Side-chain edits in a minibinder for NADH-quinone oxidoreductase subunit C

Our target is NADH-quinone oxidoreductase subunit C from the TACK group.

Target sequence: MKEEEVVSKLKETFGDKVSEFKIAPRRVYFYTPPEHYREVVRFLVEKLGFVHIQTITSTDLGKEIEIMPHLGRGLTVSIRTRIAKDKPAVDSIVDIIPGASFHEREVHDMLGVEFKGNPNLNRILLPEDWPKGVYPLRREAQPTPPKSIRGDGDEC

Starting binder sequence: GRRRYRIDIEIFELEFPNKRYLLIITDVYDEDGNELSREYELYRYDYDDGEFKLVNYLYREFEQ

Every structure and effect we discuss comes from computational prediction, not from measurement.

Variant 1. We begin with R60M, on the binder's fourth strand, where arginine only grazes the target's H103 and E106. Carrying R60M, the binder forms a stronger predicted interaction than the starting design does. Methionine settles against target F102 and E106, so a flexible, nonpolar chain probably suits this spot. Elsewhere, binder R38 gains contacts with target T55 and E106, binder D32 forms a salt bridge to target R26, and binder R4 loses its bridge to target D154. We keep the edit.

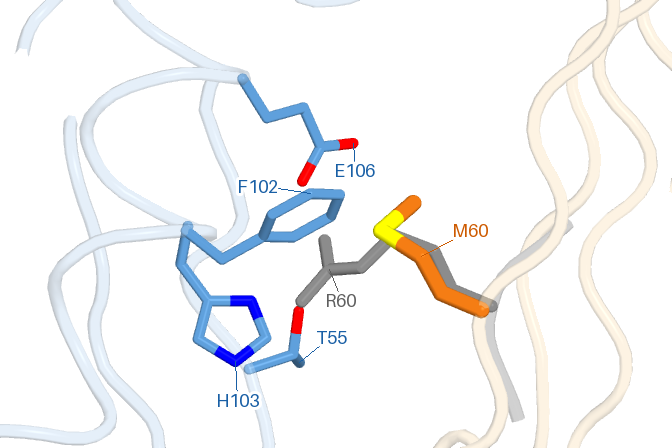
R60M, with the old side chain in gray, the new one in orange, and target residues T55, F102, H103 and E106 in blue. These views use one predicted model apiece and draw its polar contacts as dashes; some don't hold up in repeat predictions, and the text doesn't count them.

Variant 2. E10Q removes a charge from the binder's first strand, where glutamate brushes target P146, K147 and S148. The modelled interaction is essentially unaffected. Glutamine stays in faint contact with the last two, which suggests that the charge contributes little here. We stay with glutamate.

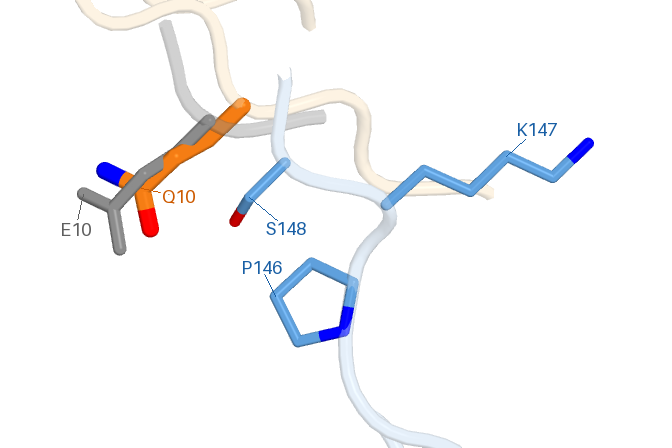
E10Q beside target residues P146, K147 and S148.

Variant 3. Now take N56T, on the fourth strand. The asparagine lies against target L125 and hydrogen-bonds to its backbone. After this edit, predicted binding deteriorates sharply relative to the best design so far. Threonine makes no lasting contact with the target. It is polar too, but its hydroxyl sits closer to the main chain and probably cannot reach where the amide does. We discard the edit.

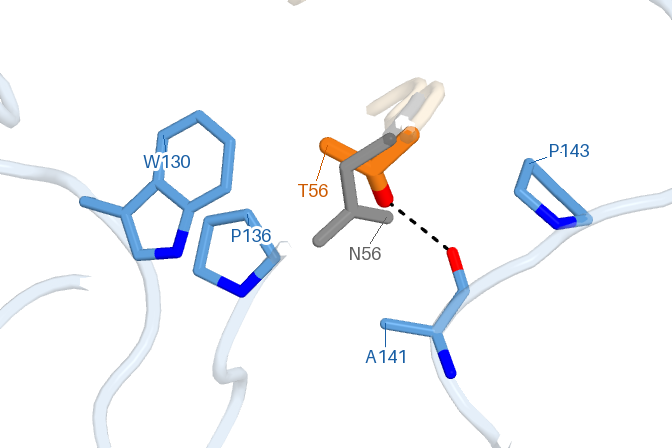
N56T, with the previous binder overlaid on the new pose and target residues W130, P136, A141 and P143 drawn.

Variant 4. E35N changes a binder loop residue that skims target T55 and T57. In this variant, predicted recognition of the target is intact. The asparagine finds no steady partner, and binder R38 loses its hydrogen bond to target T55 and its packing against target E106, so those contacts appear dispensable. We leave the edit behind.

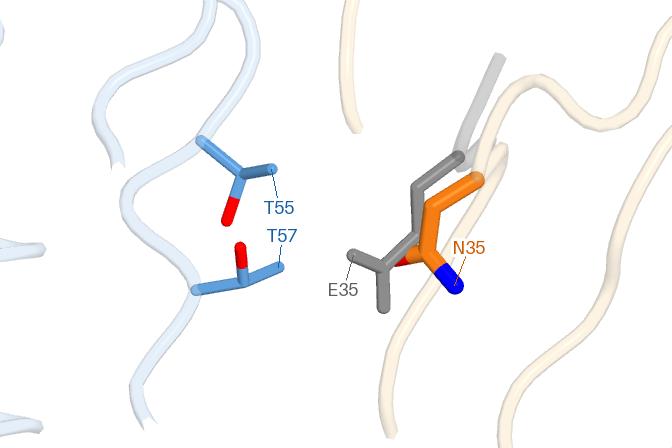
E35N near target residues T55 and T57.

Variant 5. In the same loop, G33S adds a side chain where glycine lightly meets target R27. Basically, G33S moves computed binding neither up nor down. A backbone hydrogen bond to that arginine appears and binder R4 regains its salt bridge, while binder R38 and F62 give up some contacts. Gains and losses may simply cancel. Glycine stays.

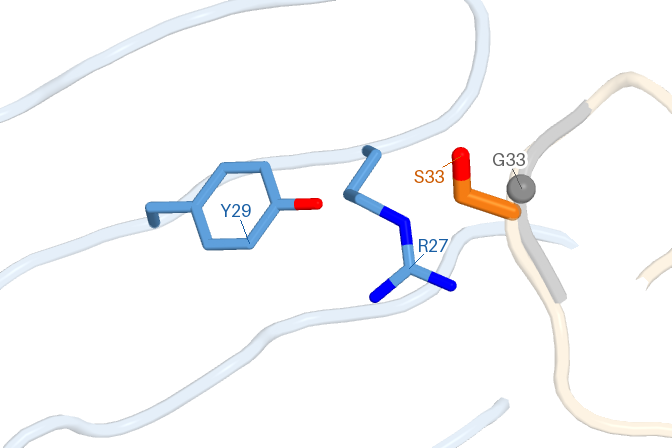
G33S with target residues R27 and Y29.

Variant 6. Y40W takes us to the third strand, where tyrosine hydrogen-bonds to target E106 and nestles against E106, M110 and L125. Applied to the best design so far, Y40W is predicted to disfavor binding heavily. The binder can no longer be placed reliably, so we cannot describe new contacts. Tryptophan is bulkier and lacks the hydroxyl, and either difference could spoil a close fit. We retain tyrosine.

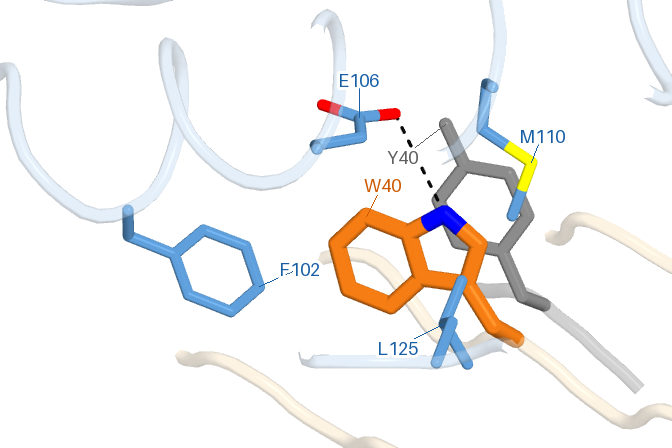
Y40W among target residues F102, E106, M110 and L125.

Variant 7. On the first strand, F12R replaces a ring that rests on target L137, Q142 and P146. Carrying F12R, the binder is expected to interact more strongly than the best design so far. Arginine preserves that packing and adds a hydrogen bond to the backbone of target P136. Its long hydrocarbon stem plausibly stands in for the ring, while its tip donates a bond that phenylalanine cannot. We carry F12R forward with R60M.

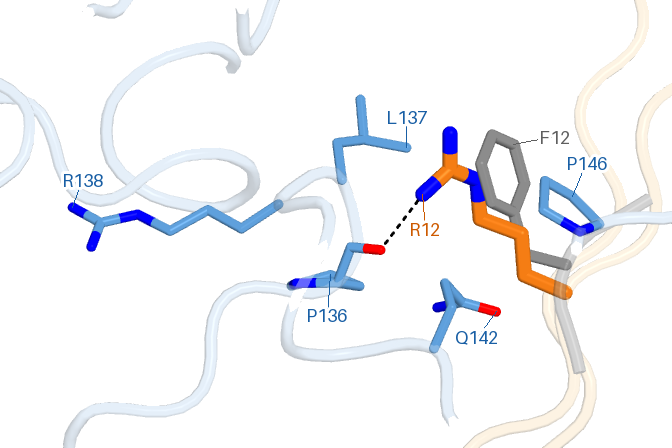
F12R with target residues P136, L137, R138, Q142 and P146.

Variant 8. N34Y puts a ring into a binder loop, where asparagine hydrogen-bonds to target R27. The predicted interaction between the target and this variant is much as before. Tyrosine leans on that arginine and bonds to the backbone of target R26 instead. It looks like an even trade, and we do not adopt it.

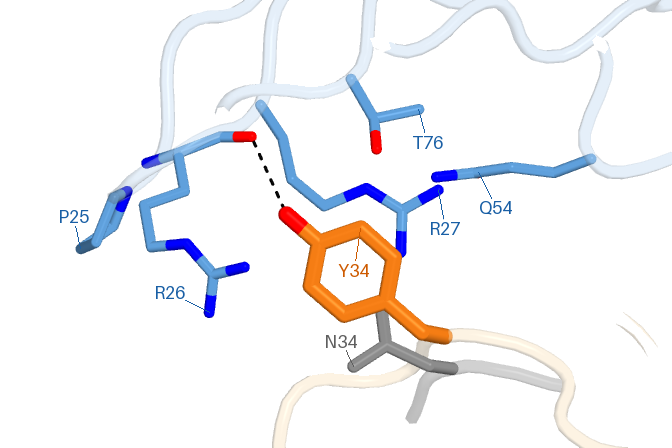
N34Y with target residues P25, R26, R27, Q54 and T76.

Variant 9. Next is L58P, at a fourth-strand leucine that sits against target F102 and I124. Modelled binding deteriorates severely. Proline holds on to I124 alone, and contacts shift across the interface, with binder K19 and R38 losing hydrogen bonds despite some new packing elsewhere. Proline has no backbone amide hydrogen and restricts the main chain, so it probably distorts the strand. Leucine stays.

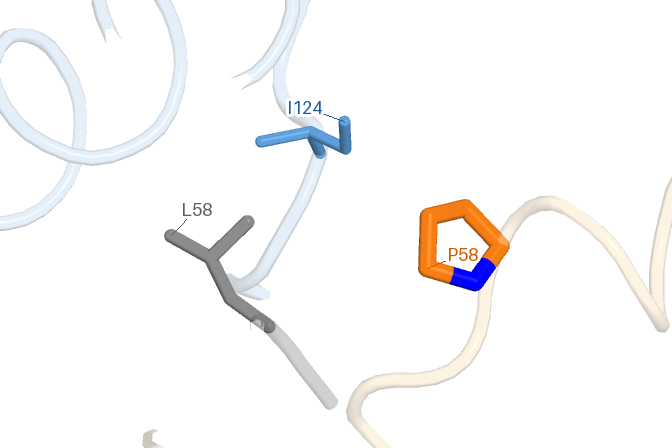
L58P near target I124, with the previous binder superimposed on the new pose.

Variant 10. With N56V we return to the asparagine that touches target L125 and bonds to its backbone. In this variant, predicted recognition is poorer than in the best design so far. Valine contacts target P127 instead, and binder L58 slips off target I124. Both valine and threonine forfeit the hydrogen bond, the likely shared cost, and valine's new nonpolar contact may explain its milder loss. We hold on to asparagine.

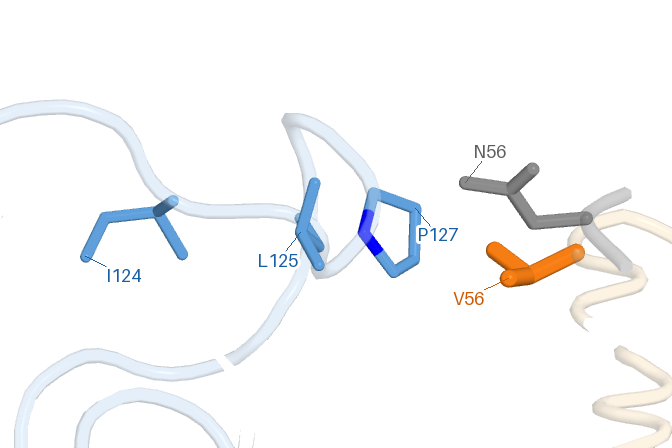
N56V beside target residues I124, L125 and P127.

Variant 11. I11Q alters a first-strand residue whose backbone pairs with that of target K147. In effect, the edit leaves expected binding where it is. Glutamine makes the same hydrogen bond, and binder R4 picks up a salt bridge to target D152. A bond between main chains presumably depends little on this side chain. We do not take up the edit.

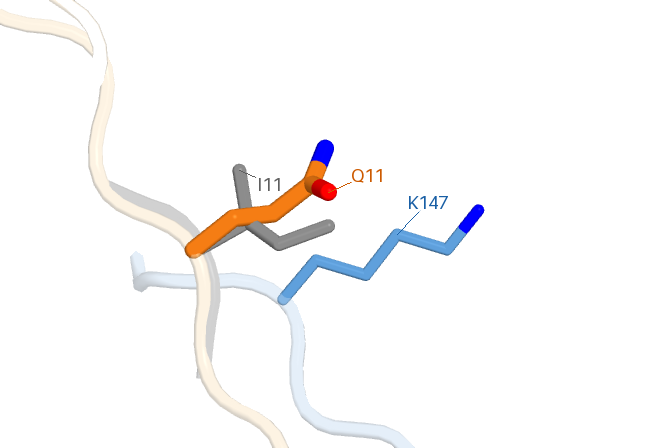
I11Q next to target residue K147.

Variant 12. On the second strand, Y21R replaces a tyrosine lying against target W130. Applied to the best design so far, it disfavors binding in the prediction. Arginine still touches the tryptophan, but nearby binder K19 loses both its hydrogen bond and its salt bridge to target D129. A ring may be the better partner for tryptophan, or the added positive charge may displace the lysine. Tyrosine remains.

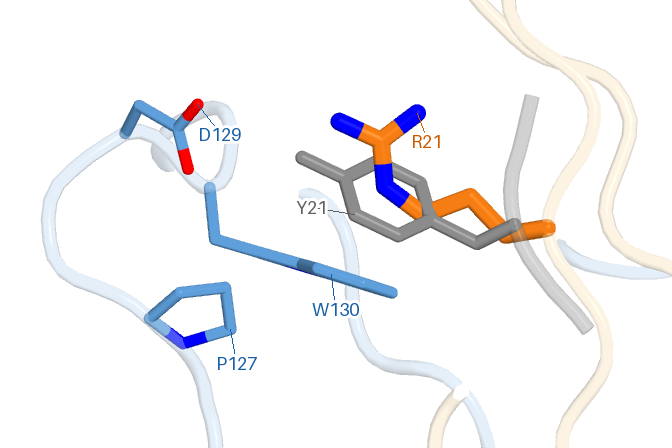
Y21R with target residues P127, D129 and W130.

Variant 13. D8E lengthens an acidic side chain on the first strand, currently in only marginal contact with target I149 and R150. Carrying D8E, the binder forms a computed interaction that about matches that of the best design so far. Glutamate has no persistent target contact, so the extra reach seems to offer nothing. We stay with aspartate.

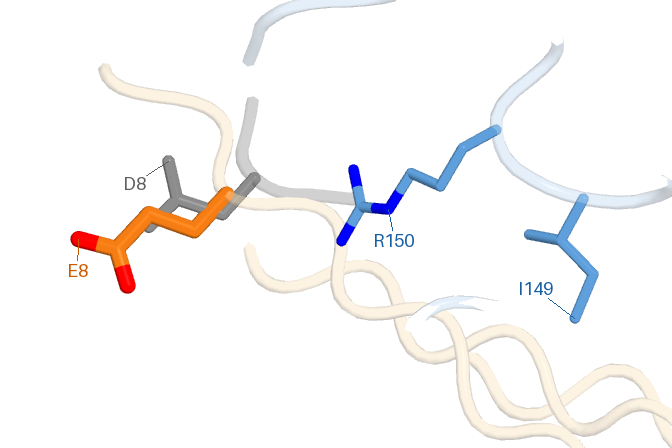
D8E near target residues I149 and R150.

Variant 14. F62Y adds a hydroxyl to a fourth-strand ring seated against target Q54, T55 and H103. The modelled interaction suffers. Tyrosine keeps the last two contacts but loses Q54, and binder L14 and R38 also shed contacts. Perhaps the hydroxyl finds neither room nor a partner and nudges the binder out of place. We reject the edit.

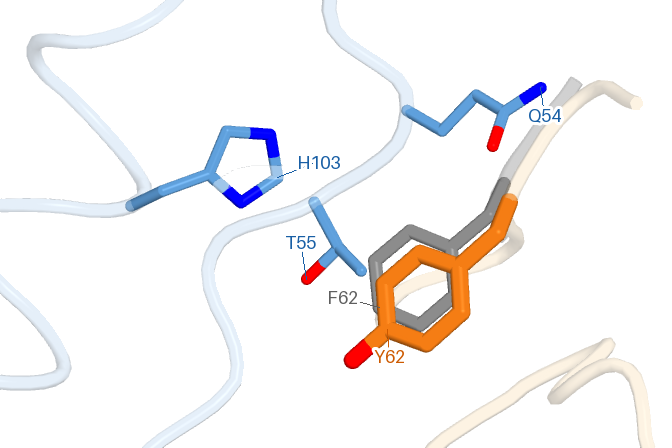
F62Y among target residues Q54, T55 and H103.

Variant 15. Q64T changes the binder's C-terminal residue, which makes glancing contact with target H52 and Q54. Predicted binding remains comparable after the edit. Threonine just brushes target Q54, consistent with a chain end that does little at the interface. Glutamine is retained.

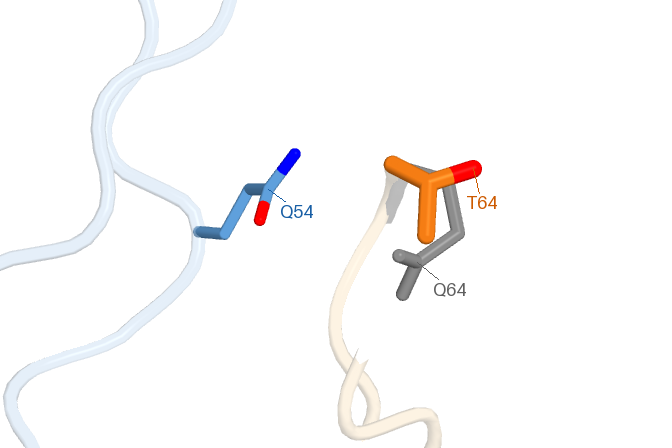
Q64T beside target residue Q54.

Variant 16. Back on the first strand, L14Y replaces a leucine tucked against target W130, P136 and A141. In this variant, predicted recognition of the target is better. Tyrosine maintains those contacts and hydrogen-bonds to the backbone of target P136, a likely source of the gain. Its neighbors adjust too: binder Y21 reaches target P127, binder L42 leaves target W130, and binder K19 trades its salt bridge with target D129 for packing. L14Y joins R60M and F12R.

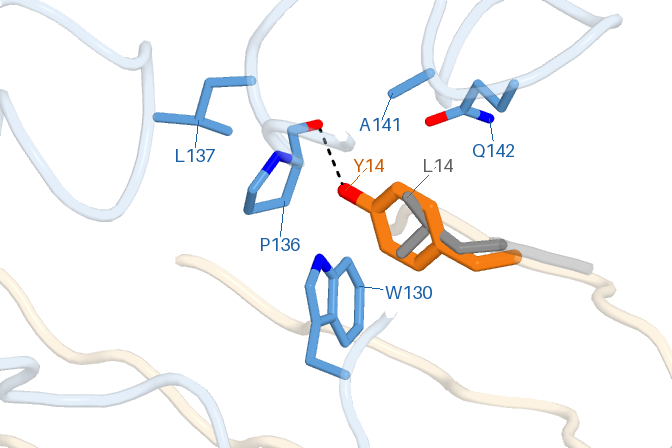
L14Y with target residues W130, P136, L137, A141 and Q142.

Variant 17. I7L moves a side-chain branch where the first strand pairs, backbone to backbone, with target G151. Basically, I7L pushes modelled binding in neither direction. Leucine preserves the hydrogen bond, suggesting again that the main chain does the work along this stretch. We keep isoleucine.

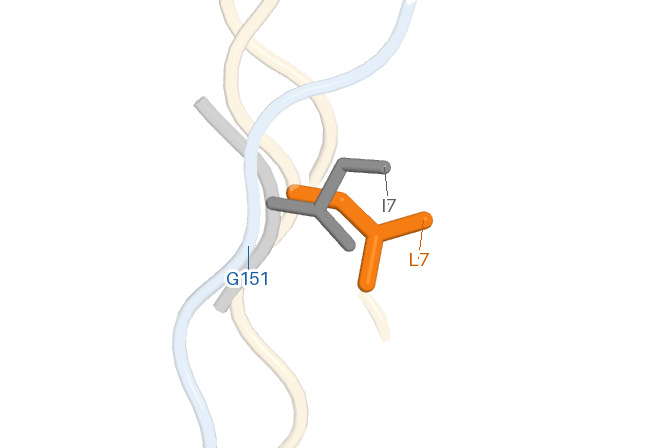
I7L next to target residue G151.

Variant 18. M60V revisits the fourth-strand methionine, which lies across target F102 and E106. Applied to the best design so far, it is expected to disfavor binding. Valine reaches only F102, and binder F62 loses touch with target Q54. Since methionine outperforms both arginine and valine, the site seems to reward length and nonpolar character together. Methionine stays.

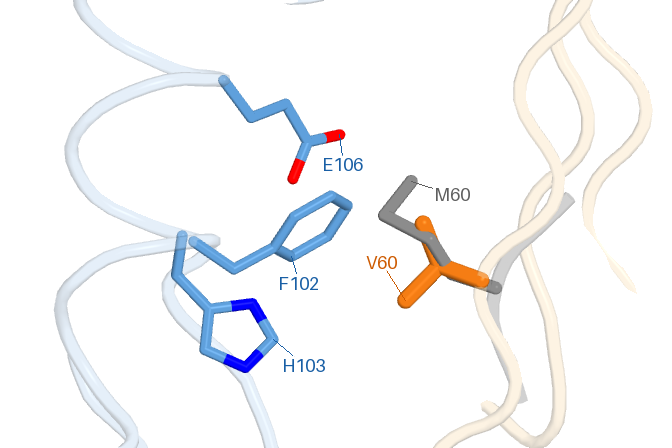
M60V with target residues F102, H103 and E106.

Variant 19. E63D shortens a residue in the binder's tail that makes a backbone hydrogen bond with target H52. With this edit, the predicted interaction is on a par with that of the best design so far. Aspartate retains the bond, which probably does not depend on side-chain length. We set the edit aside.

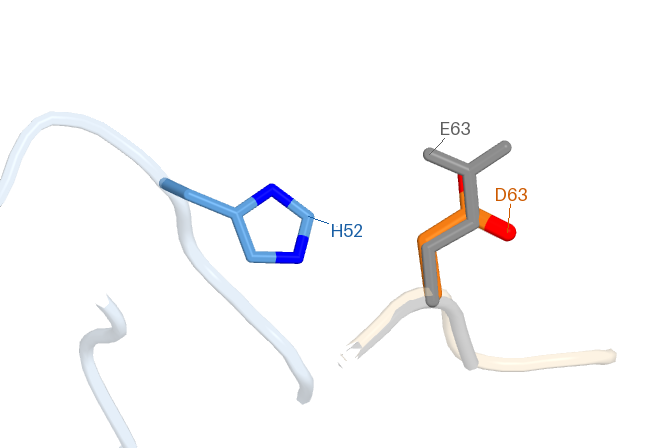
E63D beside target residue H52.

The best design overall is therefore variant 16, which combines F12R, L14Y and R60M. Its interface is modelled with confidence, and its predicted binding is far better than that of the starting design.

Final binder sequence: GRRRYRIDIEIREYEFPNKRYLLIITDVYDEDGNELSREYELYRYDYDDGEFKLVNYLYMEFEQ

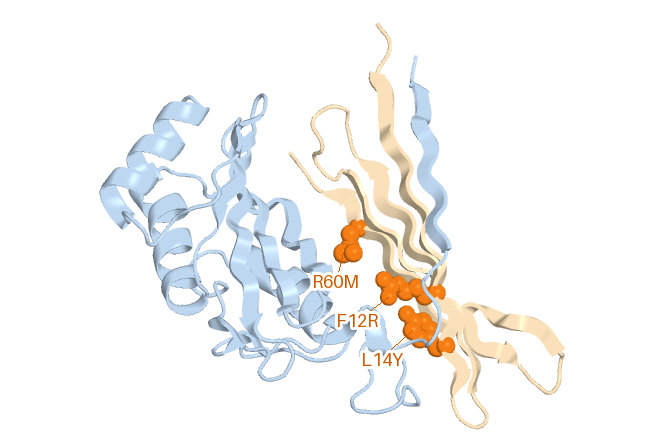
The whole final complex, with the target in pale blue, the binder in pale orange, and side chains that differ from the start as orange spheres.

So what does this target want from a binder? The predictions favor a first strand that pairs with the target's backbone from K147 to E155, followed by side chains that both pack and donate a hydrogen bond. Arginine at binder position 12 and tyrosine at 14 each reach the backbone of target P136. Close by, tyrosine is preferred to arginine at binder position 21, against target W130.

Around the target's F102, H103 and E106 and its loop at I124 and L125, the predictions favor a closely matched set of binder residues. These are tyrosine at 40 and asparagine at 56, both hydrogen-bonded, together with leucine at 58, a long nonpolar methionine at 60 and phenylalanine at 62.

They argue most strongly against tryptophan at 40, threonine at 56 and proline at 58, and also against valine at 56 or 60 and an added hydroxyl at 62. Even a chemically similar replacement can be costly at such sites. The edits tried at binder positions 7, 8, 10, 11, 33 to 35, 63 and 64 make little predicted difference, so the room for variation appears to lie where contacts are light, in loops, or made through the backbone.